Q: The target is a bacterial lipoprotein with this sequence: MSRFSRVLPWLALSLCSFPLLAVDEAKKEIVIGTTVGDFADMVTESIKPQLEALGYRVKLVEFTDYVMPNLALAEGSLDVNCFQHKPYLDTFSQSRGLTLSPITQVPTGPMGLYAGKADSLEQVKQGSTVAIPNDPTNQARALLMLEDMGWITLKKDIDPLKASEFDVADNPKGIKLIMLEAAQLPRSRQDVDFSVINGNYAASSGIPFSEGLFLERSYDFINWVVVRSEDKDKAFVQDVIEAYNSEAFKDYASKRFEGYKYPESWHE

The starting minibinder is: SLLEEVKEQYDRFFDDDDDDDDEEVIRVMQSFAERIAEDIIENGDDEEAREDNRAAIRFMPEFKLKFQERRRRKRR

Co-folded model of the target and the binder:
């Protein structure tokens, strides 16, 4: 009984001294970068409150592109980002010499093909324009989806994650591929017959997934929370992992993000 | 320098005369992201260029936070 009474004097001493030494300035702030829309909402509505309950200050920075969130993370302006699948992370990091680590999966909206000037899949014809993402791994993702739909076939002896328009073996519908930055795909519907749109951009543009003429079936492009590799074993990273896998977050996500692909570990 | 250009646009957009140009702010921020990425590839061996890129990258989150704060106040 006497040994537990020593803890109280130590805690009192701690309270008297450490506020002036900026104890709260240590790793008590977490800067999270996301793309606008669904991943930002996950942070604002669930992850940030959970981390704040643990004593963290949380800043959310919302991005309108797929480039700056990784650059800002690598340079130390963010502690965490959430916007990307692992193929994108690996390709981006390798090409720029970045050292970033995925730490946990997140609910991810499917890529979909949406109506543009054409209203239905049956309207596809010779010369129909189809907008797809121009970054390497989302271009490959879109081509795999178009193959799954039966609109094209890809060459057999390729790495499917590196597929480009030059790897199309057959194009029986006669479609014309238009490569655009992913952020521009929702607006491109005014100019092309069909647009293949990343789930986060469809969501942030107010496009329901139910309006998709064809939705991606694959889990290969589920998104991840990412940190600098040097940080992956730090306490704040474990707290972030636990927040994204909490029962509170699972309940929130199942109601708020219906039709999303959920982390594989949640199905166990 | 890229940092000087980013700061110039920051001052332009967040002084009194830019409240109505949300789409232009987005396009400018996207353009800087692309330019920084290209400069890293072209000038990665130049120490002065690396320092300029690092500074511009560190400033971009502050740019975006300021814009987010302005947008939220305008819409409320």
């Amino acid at each position: 009984m006497s040994r537990f009474s020593r803890v109280l004097p130590w805690l009192a001493l701690s309270l008297c001294s450490f506020p002036l030494l900026a104890v709260d300035e240590a790793k008590k702030e977490i800067v999270i970068g996301t793309t606008v829309g669904d991943f930002a909402d996950m942070v604002t509505e669930s992850i940030k409150p959970q981390l704040e309950a643990l004593g963290y200050r949380v800043k959310l920075v919302e991005f309108t592109d797929y480039v700056m969130p990784n650059l800002a993370l690598a340079e130390g302006s963010l502690d965490v980002n959430c916007f990307q699948h692992k193929p994108y992370l690996d390709t981006f990091s390798q090409s720029r010499g970045l050292t970033l680590s995925p730490i946990t999966q997140v609910p991810t909206g499917p890529m979909g093909l949406y109506a543009g000037k054409a209203d239905s899949l049956e309207q596809v014809k010779q010369g129909s324009t189809v907008a797809i993402p121009n970054d390497p791994t989302n271009q490959a993702r879109a081509l795999l989806m178009l193959e799954d739909m039966g609109w094209i076939t890809l060459k057999k002896d390729i790495d499917p994650l590196k597929a480009s328009e030059f790897d199309v073996a057959d194009n029986p519908k006669g479609i014309k591929l238009i490569m655009l930055e992913a952020a521009q795909l929702p607006r491109s519907r005014q100019d092309v017959d069909f647009s293949v749109i990343n789930g986060n951009y469809a969501a942030s543009s107010g496009i329901p997934f139910s309006e998709g003429l064809f939705l991606e079936r694959s889990y290969d492009f589920i998104n991840w929370v990412v940190v600098r590799s040097e940080d992956k074993d730090k306490a704040f990273v474990q707290d972030v992992i636990e927040a994204y896998n909490s029962e509170a977050f699972k309940d929130y996500a199942s109601k708020r993000f219906e039709g999303y692909k959920y982390p594989e570990s949640w199905h166990e | 320098s890229l940092l000087e250009e980013v700061k110039e646009q920051y001052d332009r957009f967040f002084d009194d005369d830019d409240d109505d140009d949300d789409e232009e702010v987005i396009r400018v921020m996207q353009s800087f992201a692309e330019r920084i990425a290209e400069d890293i590839i072209e000038n990665g061996d130049d120490e002065e260029a690396r320092e300029d890129n690092r500074a511009a990258i560190r400033f971009m989150p502050e740019f975006k936070l300021k814009f987010q704060e302005r947008r939220r106040r305008k819409r409320r």

All structures and binding outcomes here are predicted by computation, not measured in a laboratory.

What does the binder mutation A37R do?

A: It is disfavored by the calculation. Ala37, on the binder's second helix, only grazes the target's Val67 and Arg96, and with arginine the binder cannot be placed reliably. A long, positive side chain may fit poorly beside Arg96. The starting sequence remains the working design.

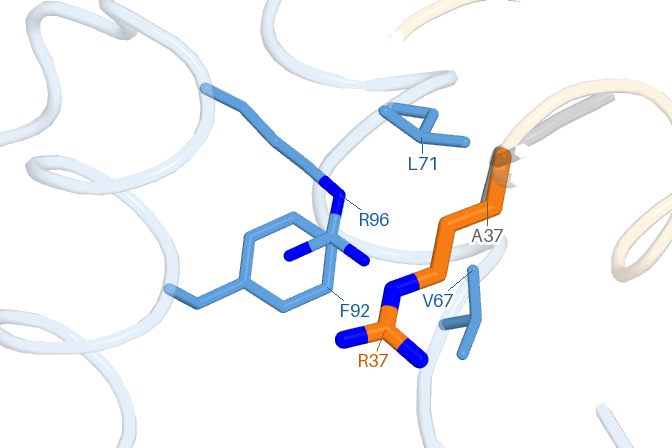
A37R overlaid on the earlier pose, with the old side chain gray, the new one orange, and target Val67, Leu71, Phe92 and Arg96 blue. These views use one predicted model apiece and draw its polar contacts as dashes; the text follows the consensus of the predictions, so the two can differ.

Q: What about E34R, I40L and P61K together?

A: By the model, this design is less likely to bind, so it is dropped. Beforehand, the binder's Glu34 lies near the like charge of target Glu181, Ile40 rests on target Leu71, and Pro61 meets target Val61 and Ser77. Afterward there is no dependable pose, and no single mutation can be blamed.

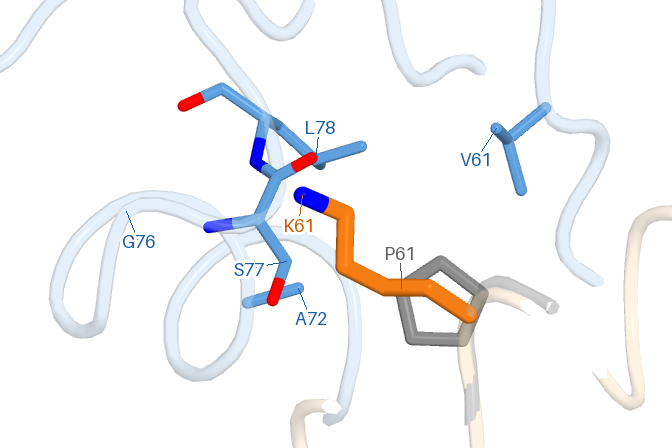
P61K overlaid on the earlier pose, near target Val61, Ala72 and Ser77.

Q: And P61V by itself?

A: The calculation strongly favors it, and it becomes the working design. On the third helix, the new valine touches target Val61 and Ser77, as proline did. Elsewhere, the binder's Ile40 and Ile41 gain contact with target Arg96, and its Leu65 with target Lys59. Binder Gln30 loses a hydrogen bond to the backbone of target Thr64, and binder Lys64 leaves target Val61. Proline cannot donate a backbone hydrogen bond, so valine may allow a more regular helix while keeping the contact nonpolar.

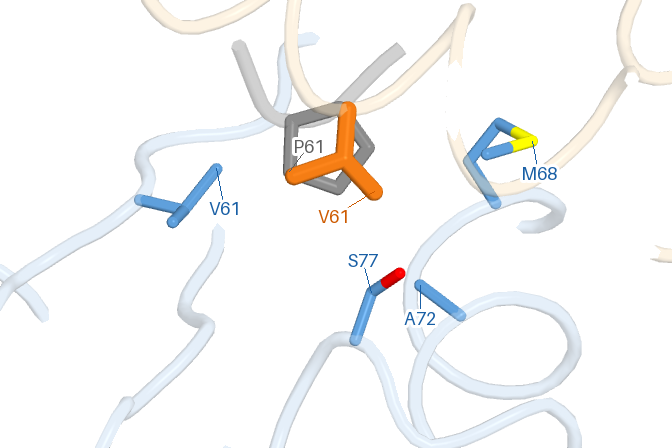
P61V with target Val61, Met68, Ala72 and Ser77.

Q: How do E34D, R54Q and I57L fare?

A: They are heavily disfavored by the calculation and are not kept. In the working design, Glu34 skims target Val67, Arg54 lies against target Glu75, and Ile57 nestles among target Leu71, Ala72 and Glu75. The mutant's placement is uncertain. Leucine's different branching might spoil that fit, but its effect cannot be separated from the other two.

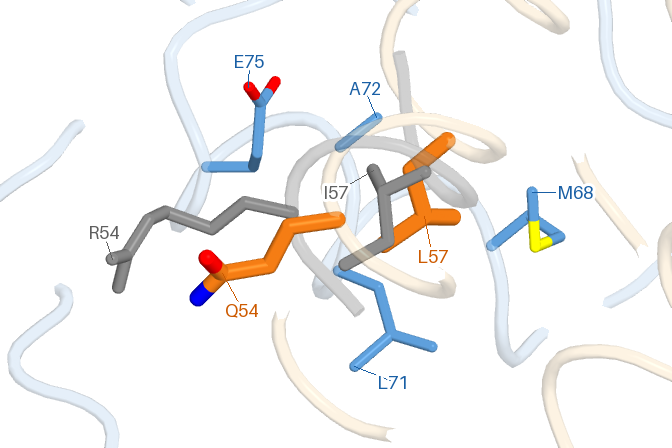
I57L and R54Q with target Met68, Leu71, Ala72 and Glu75.

Q: What happens with K64H?

A: The design is more likely to bind, by the model, and the mutation is carried forward. Lys64, on the binder's third helix, touches target Phe63, hydrogen-bonds to Thr64 and forms a salt bridge with Asp65. Histidine gives up both polar links but lies against target Phe63 and Met68, while binder Gln30 regains its backbone hydrogen bond. A ring may suit this aromatic and methionine surface better than a flexible, charged chain.

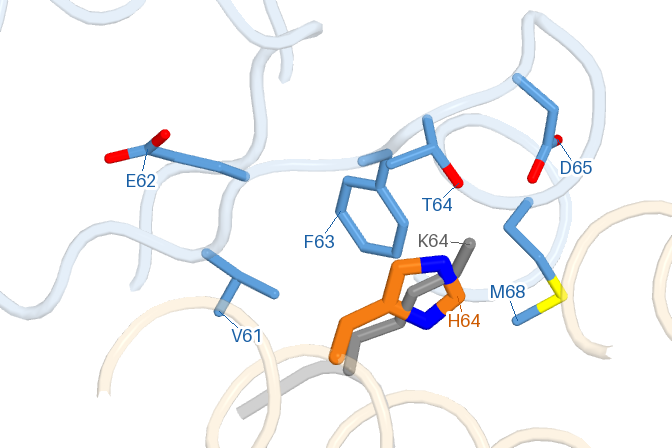
K64H with target Phe63, Thr64, Asp65 and Met68.

Q: What does L65W do next door?

A: Predicted binding is about the same, so leucine stays. Binder Leu65 spans Lys59 and Val61 on a target strand, whereas tryptophan keeps only Lys59. The extra bulk seems to buy no extra packing.

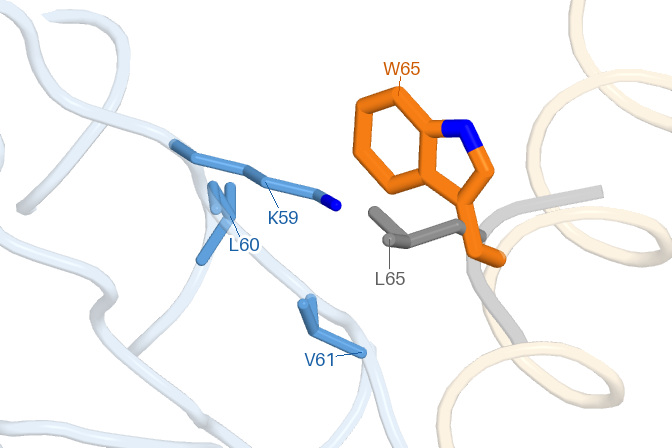
L65W with target Lys59, Leu60 and Val61.

Q: And E34N, on the second helix?

A: The calculation has no real preference, and the working design stands. Binder Glu34 has no lasting target contact, while asparagine hydrogen-bonds to target Glu181. A neutral amide is a reasonable partner for a carboxylate, but an exposed hydrogen bond may gain little over bonding to water.

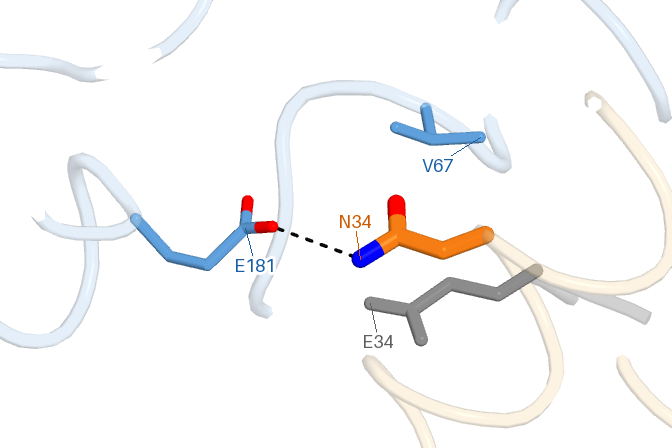
E34N with target Val67 and Glu181.

Q: What comes of Q30G, V61I and L65V?

A: This design is about as likely to bind, by the model, and is not adopted. Binder Ile61 keeps target Val61 and trades Ser77 for Phe63 and Ala72. However, binder Val65 only brushes target Val61, and the hydrogen bonds from binder positions 30 and 68 to the target's backbone disappear. Gains and losses may cancel.

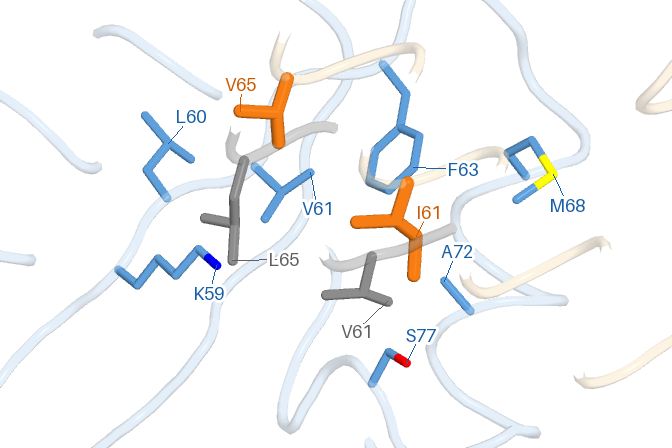
V61I and L65V with target Lys59, Val61, Phe63 and Ala72.

Q: How does A37S do?

A: It is neither favored nor disfavored by the calculation, so the working design is unchanged. Where alanine makes only glancing contacts, serine hydrogen-bonds to target Arg96. Taken with the arginine result, this suggests the site accommodates small side chains, polar or not.

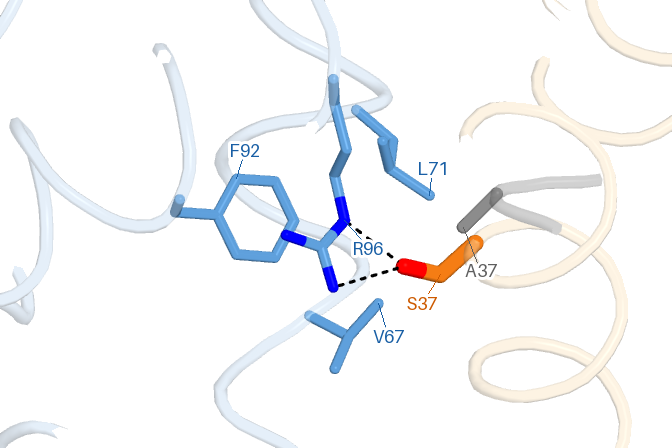
A37S with target Val67, Leu71, Phe92 and Arg96.

Q: What about R54K?

A: Expected binding hardly moves, and arginine is retained. Either side chain reaches from the third helix to rest on target Glu75, probably because both are long and positively charged.

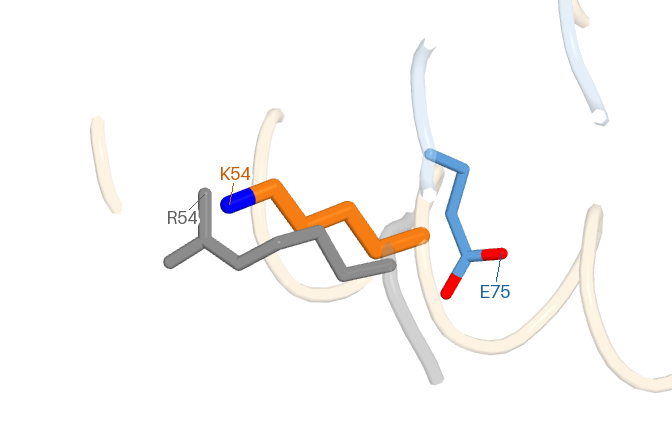
R54K with target Glu75.

Q: What does Q30A change?

A: The model rates it level with the working design, which keeps glutamine. Alanine loses the hydrogen bond to the backbone of target Thr64 and scarcely reaches target Asp65. That bond therefore appears to contribute little.

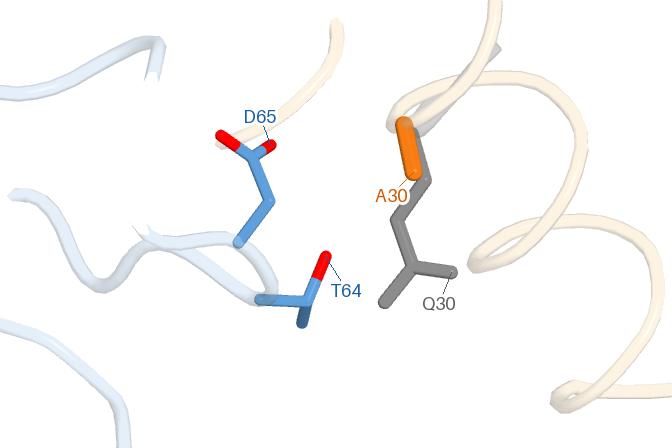
Q30A with target Thr64 and Asp65.

Q: And R58L?

A: Binding is predicted to be much the same, and the mutation is left out. Arg58, on the binder's third helix, both leans on target Glu75 and forms a salt bridge with it. Leucine preserves only the packing, which suggests the charge pair is dispensable.

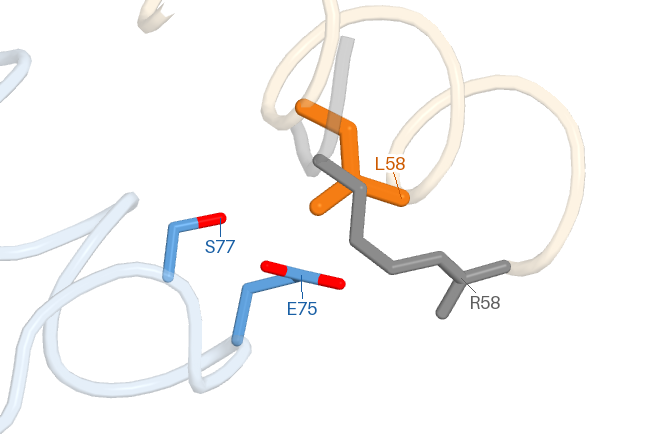
R58L with target Glu75 and Ser77.

Q: How does a design with I41Q, H64W and F67Q compare?

A: The calculation disfavors it, so it is set aside. Binder position 41 shifts from target Arg96 to Ser95. Tryptophan keeps target Phe63 but exchanges Met68 for Thr64, and binder position 67 loses its faint touch on Thr64. Losing the Met68 contact or two hydrophobic side chains could be responsible, but none of these mutations is assessed alone.

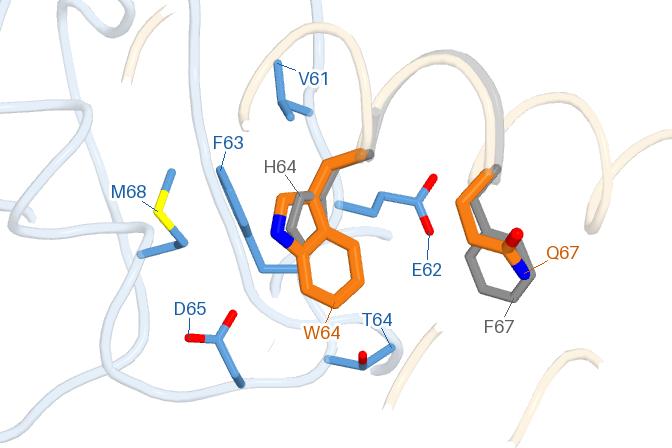
H64W and F67Q with target Phe63, Thr64 and Met68.

Q: What about combining E34N, A37S and H64Y?

A: The combination is favored by the calculation and becomes the working design. Tyrosine keeps histidine's contacts with target Phe63 and Met68 and adds a hydrogen bond to Asp65. Binder Asn34 and Ser37 hydrogen-bond to target Glu181 and Arg96, respectively, where their predecessors made little contact. Meanwhile, binder Gln30 trades its backbone bond for contact with target Glu181, binder Ile36 leaves target Leu71, and binder Val61 leaves target Ser77.

Because E34N and A37S are each neutral alone, tyrosine's pairing of a ring with a hydroxyl is a plausible explanation. Yet H64Y is never isolated, and the three may act together.

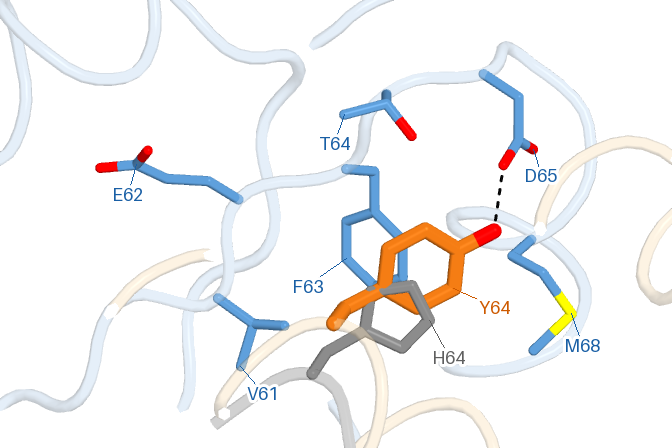
H64Y with target Phe63, Asp65 and Met68.

Q: Which design comes out best overall?

A: The one carrying E34N, A37S, P61V and K64Y relative to the start. By the model, it is far more likely to bind than the starting design, and its interface is predicted with confidence.

Its sequence is: SLLEEVKEQYDRFFDDDDDDDDEEVIRVMQSFANRISEDIIENGDDEEAREDNRAAIRFMVEFYLKFQERRRRKRR

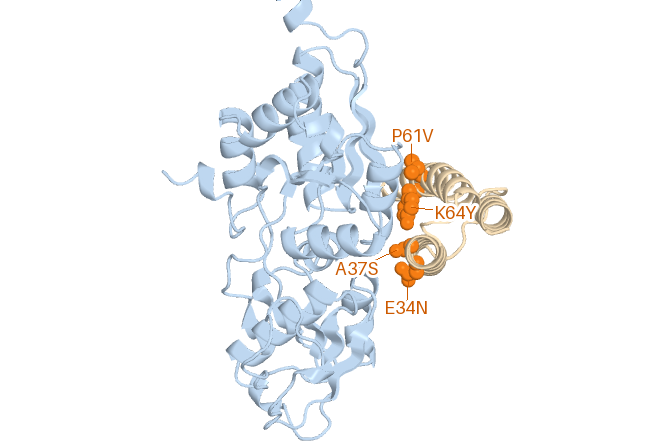
The whole final complex, with the target pale blue, the binder pale orange, and side chains that differ from the start as orange spheres.

Q: So what does this target want from a binder?

A: The predictions favor two helices presenting a largely nonpolar face to the target's Val61, Phe63, Met68, Leu71 and Ala72. On the binder, Ala33, Ile57 and Met60 gather around target Met68, while Ile40 covers target Leu71 and joins Ile41 against target Arg96. The clearest preferences are at binder position 61, for a compact hydrophobic residue such as valine over proline, and at 64, for a histidine or tyrosine ring that reaches both target Phe63 and Met68.

Polar contacts surround that face. Binder Gln68 hydrogen-bonds to the target's strand backbone, and binder arginines 71 and 72 pair with target Glu62, although no mutation tests these. Position 37 appears best kept small, and serine there is favored in company with Asn34 and Tyr64. Single polar links at binder positions 30, 34, 37 and 58 make little predicted difference, as does extra bulk at 65.

The predictions argue against arginine at 37 and proline at 61. They also disfavor the combinations that alter the binder's Ile40, Ile57 or Ile41, including those with lysine at 61 or tryptophan at 64, though the individual causes remain unresolved.